Interviewer: The target is a cystatin domain-containing protein from Flavobacteriales: MSNETVSKQNTIVGGWTAYGPLTTSDRIVFDEATKNGQILGVDYTPEEVSTQVVAGMNYRFLCTAKPVAPQPIQFKAIVEIYKSLEGSLHVTGIQRL

The starting design is a 68-residue minibinder: PSPAEIRALRRERRYLKRLLKMLRRKLAKAIAKDKNGDPKIEKRIANIREVIGKAEAALREAEALLAQ

The two are predicted to dock like this:
């Protein structure tokens, strides 16, 4: 929390929006990029999104993450996605909180 | 805002203006190529328009903060 202002101050490609609810378009981006939230044995459910305008769009999805296990322990994670101007989608990172 | 925040907002405003100029050029080229309603070209046009809208909103926000 203490570093949110620092990351915004250092960007040269525009600032990140505040985290907020997903639009229908945001949900489509998440689902298509992540194959409905399933990444390497973990089920990610996006709760909020922050975006940054580039030549395309960068997304940060704040997710509840549930490993596929008999008694899963939930954690929070940020799933990062880039959408190009051509519409291609790329998961660019996952950060466990 | 602090002097450091004002400098950062001015850099962001300058960046967004350059980005918008580039995006508008790309939009014009895509429209010029769209002779027969090709779904791929129309999707690219829609994507560029969406990004332009987001950049314009970010620019308005930066300008509003600088006007405080």
């Amino acid at each position: 929390m203490s570093n949110e202002t620092v990351s915004k101050q250092n960007t040269i490609v525009g600032g990140w929006t505040a985290y907020g609810p997903l639009t229908t378009s945001d949900r489509i981006v998440f689902d298509e990029a992540t194959k409905n939230g399933q990444i390497l044995g973990v089920d990610y459910t996006p709760e909020e999104v922050s975006t940054q305008v580039v030549a395309g769009m960068n997304y940060r999805f704040l997710c509840t993450a549930k490993p596929v296990a008999p008694q899963p322990i939930q954690f929070k994670a940020i799933v990062e996605i880039y959408k190009s101007l051509e519409g291609s989608l790329h998961v660019t990172g996952i950060q466990r909180l | 805002p602090s002097p450091a925040e004002i400098r950062a907002l001015r850099r962001e405003r300058r960046y967004l203006k350059r980005l918008l100029k580039m995006l508008r050029r790309k939009l014009a080229k895509a429209i010029a190529k769209d002779k027969n309603g090709d779904p791929k070209i129309e999707k690219r046009i829609a994507n560029i328009r969406e990004v332009i809208g987001k950049a314009e909103a970010a620019l308005r926000e930066a300008e509003a903060l600088l006007a405080q």

Where do they meet?

Designer: On binder helix 1, L19 rests against target V53 and V54, and M22 against target A55. Binder L23 and K26 join N47, I48 and V51 of helix 2 around the target's loop residue L85. All structures and outcomes here are computed, not measured, and real binding may differ.

Interviewer: What does A8Q+K26W+K54L do?

Designer: The modelled interaction gets much weaker. In the parent, the best design so far, K26 contacts target L85 and K54 target M57, while A8 has no steady partner. Both lysines become hydrophobic, but no reliable pose emerges to show which swap matters.

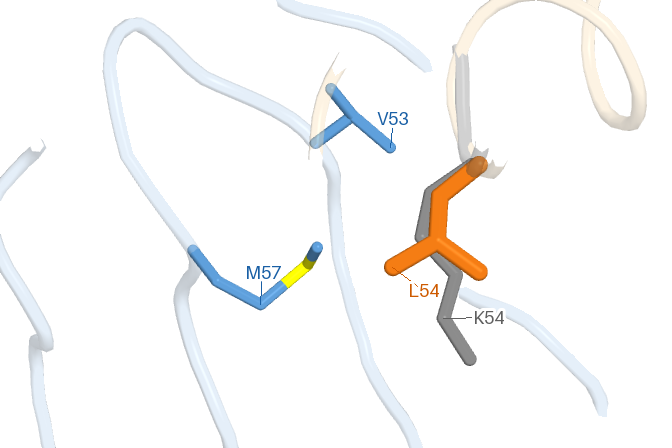
K54L overlaid on the parent's pose, with the old side chain gray, the new one orange, and target V53 and M57 blue. These views use one predicted model apiece and draw its polar contacts as dashes; the text follows the consensus of the predictions, so the two can differ.

Interviewer: And Y15L+R44N+N47K?

Designer: Computed binding goes down sharply, leaving the placement uncertain. Y15 only grazes target V53 and V54 in the parent, but R44 forms a salt bridge with target E86, and N47 hydrogen-bonds to the target's L85 backbone. Lysine may suit that bond poorly.

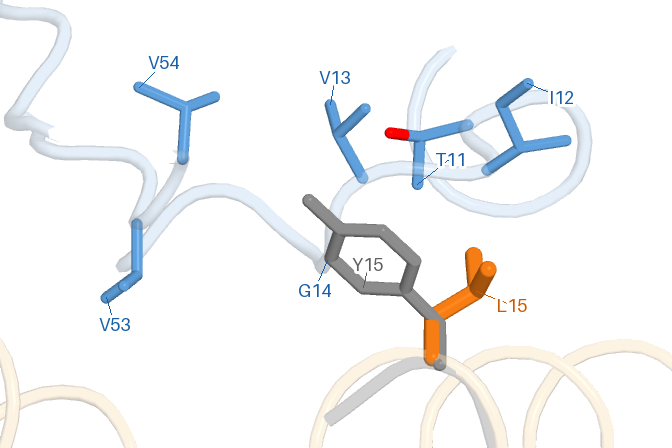
Y15L overlaid on the parent's pose, near target I12, V53 and V54.

Interviewer: How does E12L+K26A+N47E fare?

Designer: It is a far poorer predicted binder. The binder shifts, and L12 on helix 1 settles against target I12 and G15. However, the short A26 loses target L85, and E47 bonds to the backbone of target G87 instead of L85. Those losses may outweigh the new packing.

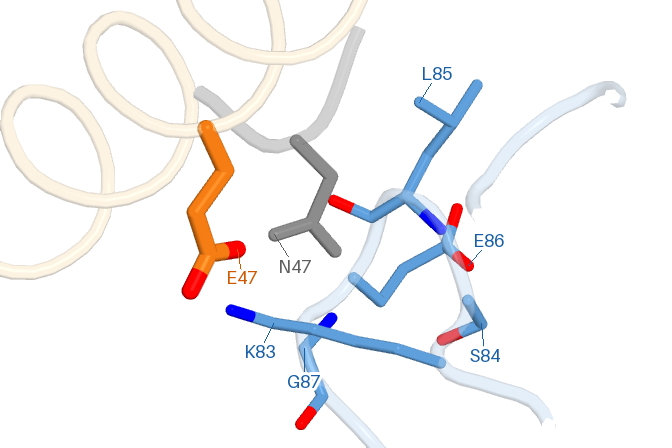
N47E with the target stretch from K83 to G87.

Interviewer: What about R11F+E12I+N47Q+V51Y?

Designer: It is expected to be a much weaker binder, with no dependable pose. The parent's R11 and E12 make little or no contact, whereas V51 fits against target G56 and L85. Tyrosine may crowd that spot, and glutamine may overreach N47's backbone bond.

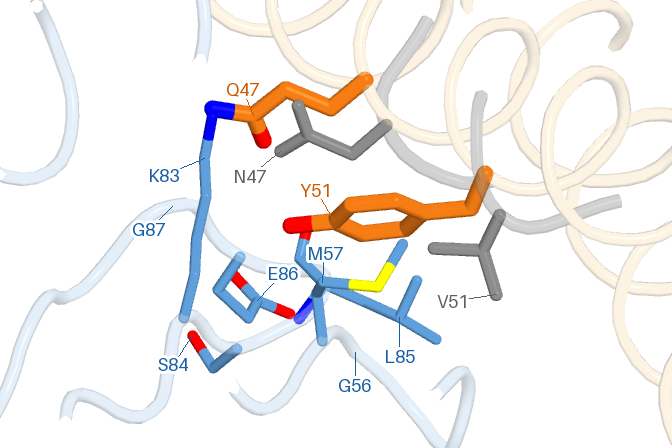
V51Y+N47Q with target G56, M57 and L85.

Interviewer: And A8Q+R44W+E50Y+V51W?

Designer: That is predicted to be strongly deleterious. On helix 2, aromatic rings replace the salt-bridging R44, the compact V51, and E50, which skims target S25 and K83. Excess bulk is plausible, but the new contacts cannot be established.

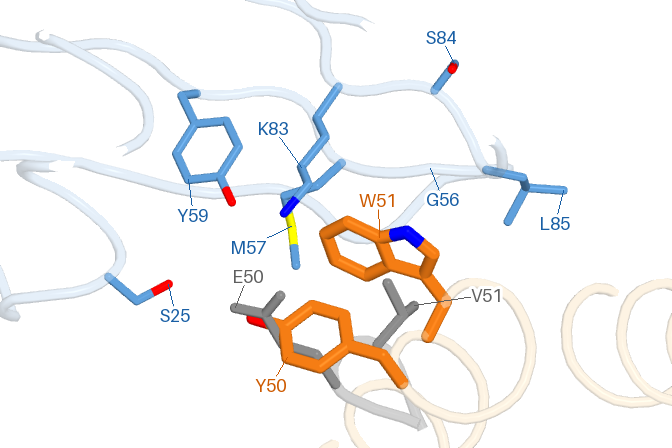
V51W+E50Y with target S25, M57, K83 and L85.

Interviewer: What happens with E12Q+L23F+I48V?

Designer: It is predicted to be neutral, so the parent stays. Q12 remains marginal. The larger F23 keeps target L85 and reaches target V53, while the smaller V48 loosens on L85. Binder E50 gains a hydrogen bond to target S25, and V51 loses target G56. The gains and losses may cancel.

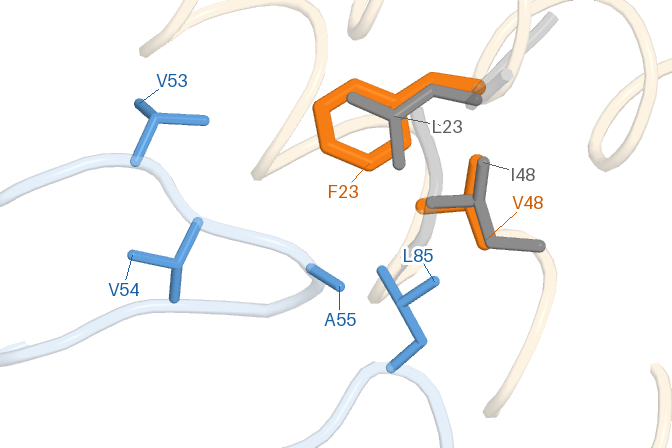
L23F+I48V with target V53, V54, A55 and L85.

Interviewer: How about E12S+Y15V+L19Y+R44N?

Designer: Computed binding falls steeply, and no trustworthy arrangement appears. The parent's E12 and Y15 are peripheral, but L19 gives target V53 and V54 a hydrophobic partner. Tyrosine may fit there badly, and N44 cannot form a salt bridge.

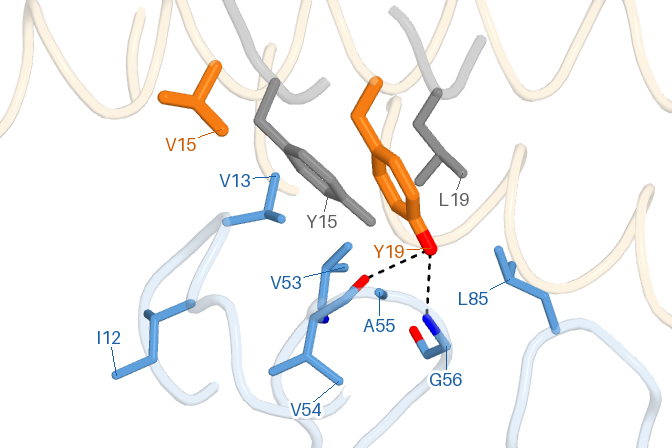
L19Y+Y15V with target I12, V53, V54 and A55.

Interviewer: And Y15W+L23I+V51M?

Designer: The modelled interaction becomes far weaker, with the pose unresolved. The parent's L23 and V51 both meet target L85. Their replacements remain hydrophobic, so branching or length may matter, though the bulky W15 could also be responsible.

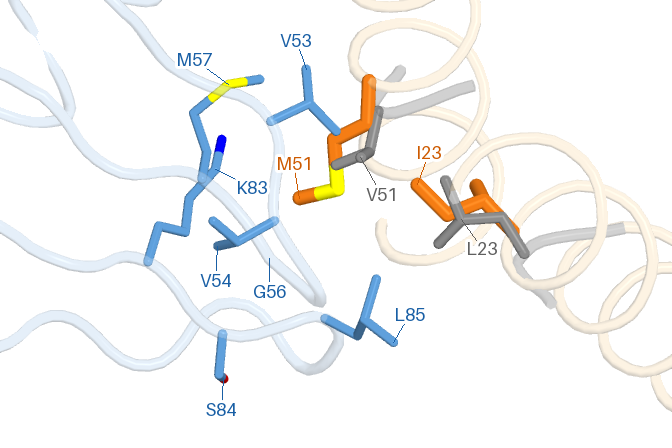
V51M+L23I with target V53, G56, M57 and L85.

Interviewer: What does L19V+N47Q+A55F give?

Designer: A much poorer predicted binder, which cannot be placed reliably. The swaps shorten the side chain facing target V53 and V54, lengthen the one bonding to target L85, and add a ring where binder A55 brushes V53. Any of these could spoil the fit.

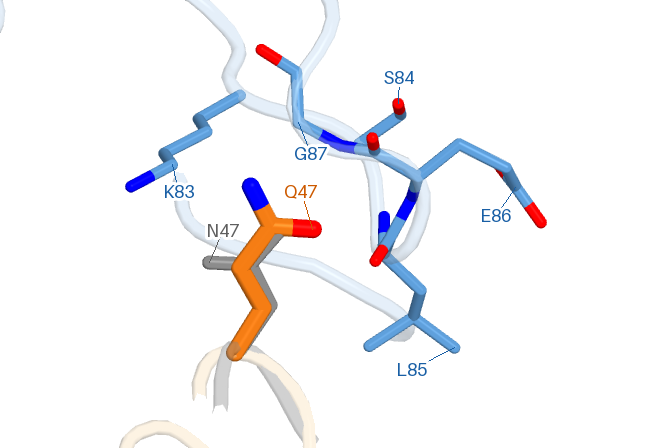
N47Q overlaid on the parent's pose, with target K83 through G87.

Interviewer: And Y15M+K26N+R44H?

Designer: Expected binding is much weaker, and the geometry is unclear. Besides changing the lightly engaged Y15, this removes the long lysine chain lying against target L85 and the arginine paired with target E86. Shorter replacements may cover that loop less well.

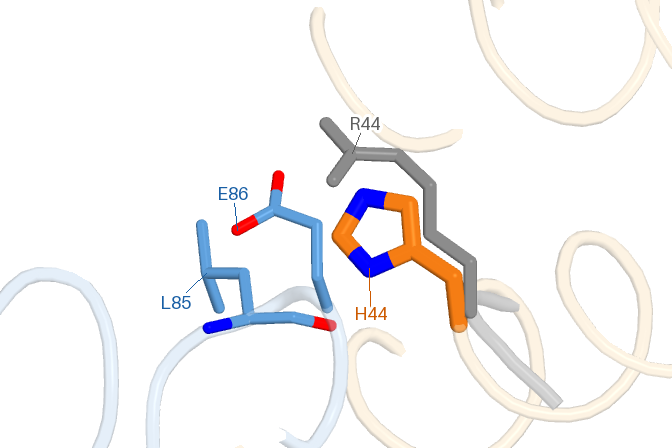
R44H overlaid on the parent's pose, with target L85 and E86.

Interviewer: What about E12I+Y15K+L19N+R44H?

Designer: Computed binding goes far down, despite added contacts. I12 meets target G14 and G15, H44 lies against target L85 and E86 and bonds to the L85 backbone, and helix 2 gains packing elsewhere. But K15 loses target V53 and V54, and polar N19 scarcely reaches them, suggesting that covering these valines matters more.

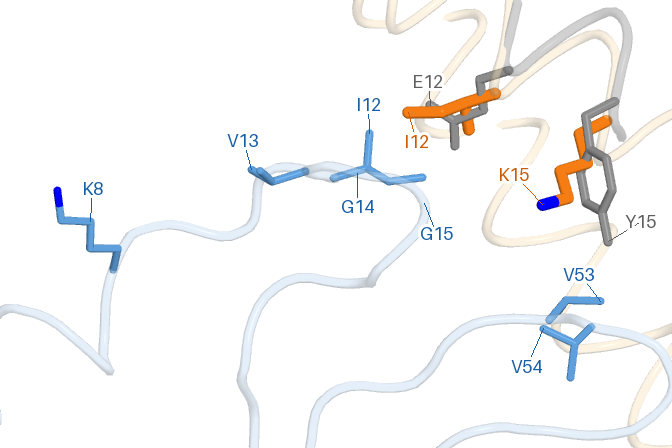
E12I+Y15K with target G14, G15, V53 and V54.

Interviewer: How does L19I+I48L+E50M do?

Designer: It is predicted to be highly deleterious. The binder moves, with I19 keeping target V54 but losing V53. L48 still meets target L85, and M50 grazes target M57. Isoleucine branches closer to the backbone than leucine, which may suit position 19 poorly.

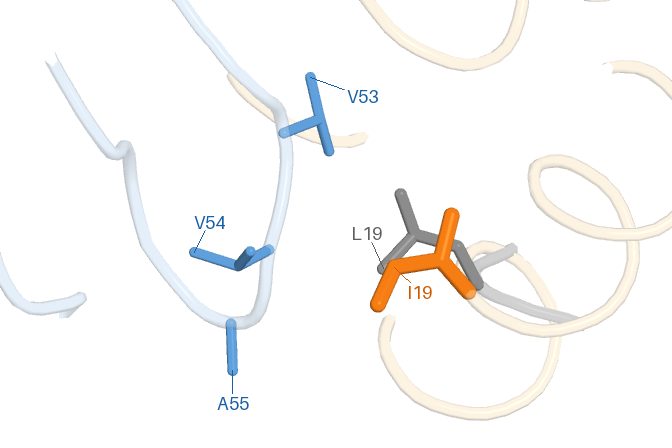
L19I with target V53, V54 and A55, the parent overlaid on the new pose.

Interviewer: And L19W+K26Y+V51M?

Designer: This is expected to be a far weaker binder, and it finds no convincing position. Side chains facing the target's valines and L85 all grow bulkier, perhaps too much for the helices to sit close.

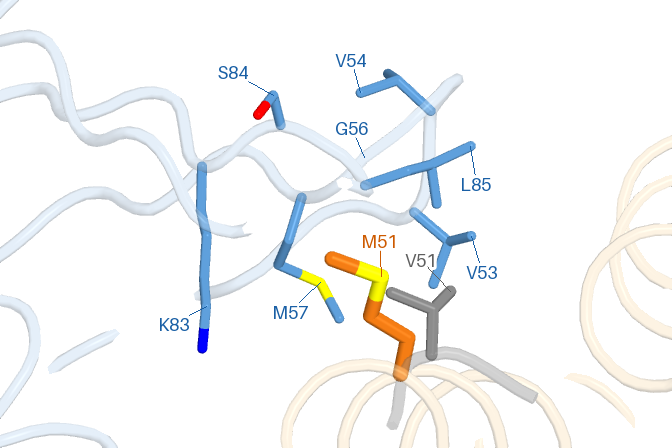
V51M with target G56, M57 and L85.

Interviewer: What happens with K17L+R44V+K54H?

Designer: The modelled interaction gets stronger, and this becomes the parent. Position 17 on helix 1 has no steady contact before or after. V44 only brushes target L85 and E86, so the salt bridge appears dispensable. H54 keeps the contact with target M57, where a ring may sit well, but the contacts do not explain the gain.

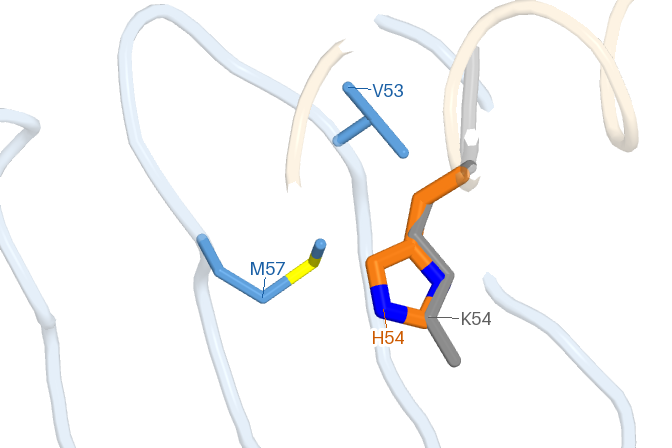
K54H with target V53 and M57.

Interviewer: And L16W+M22L+E50R?

Designer: Computed binding drops far below the new parent's. Unlike L16, W16 reaches target G15 and V53, and in the shifted pose Y15 bonds to the V53 backbone. Yet L22 nearly loses target A55, and R50 lacks this parent's hydrogen bond to target S25. The tryptophan may gain its contacts by displacing the binder.

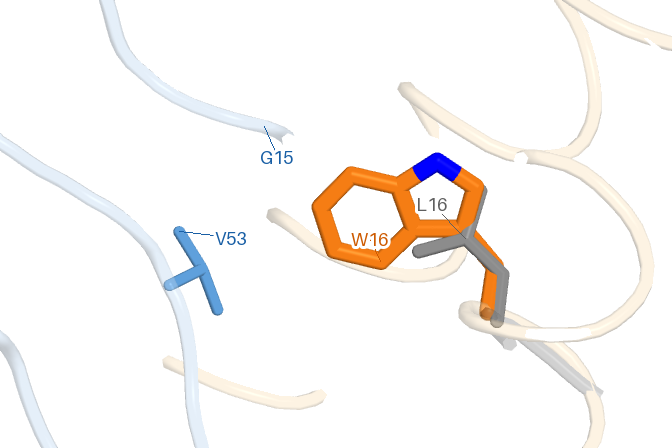
L16W with target G15 and V53, the parent overlaid on the new pose.

Interviewer: What about E12L+A57E+E61D+L65Q?

Designer: It is a better predicted binder, and the swaps are kept. Where E12 only skims the target, L12 nestles against target I12 and G15, plausibly a better match for that nonpolar surface. On helix 2, position 57 stays out of contact, while D61 and Q65 now graze target N10 and I12. L12 may contribute, but it is never changed alone and also appears in the unsuccessful E12L+K26A+N47E.

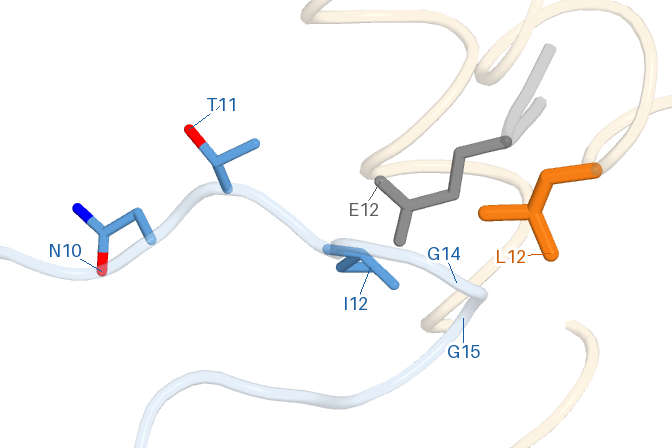
E12L with target N10, I12 and G15.

Interviewer: Which design is best overall?

Designer: This one, carrying E12L+K17L+R44V+K54H+A57E+E61D+L65Q, is a far better predicted binder than the start and has a confidently modelled interface: PSPAEIRALRRLRRYLLRLLKMLRRKLAKAIAKDKNGDPKIEKVIANIREVIGHAEEALRDAEAQLAQ

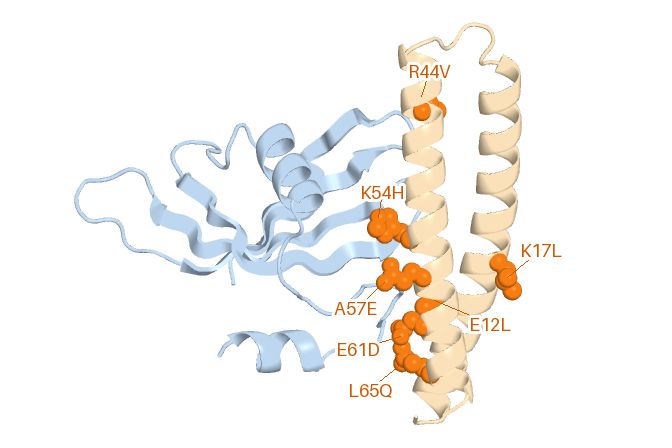
The final complex, with the target pale blue, the binder pale orange, and side chains changed from the start as orange spheres.

Interviewer: What does this target want from a binder?

Designer: The predictions favor closely fitted, mostly hydrophobic packing. Around target L85, that means binder L23, I48, a compact V51 and the long chain of K26, with N47 hydrogen-bonding to the backbone. F23 with V48 appears tolerated.

Along the target's V53 to M57 stretch, they favor binder L19 against V53 and V54, M22 against target A55, H54 against V53 and M57, and the binder's small A55 against V53. Leucine at binder position 12 extends the interface to target I12 and G15, while position 44 need not be charged.

They argue against enlarging binder V51, replacing L19, K26 or N47, or trading central contacts for peripheral ones. Because the swaps come in groups, each single-position preference remains an inference.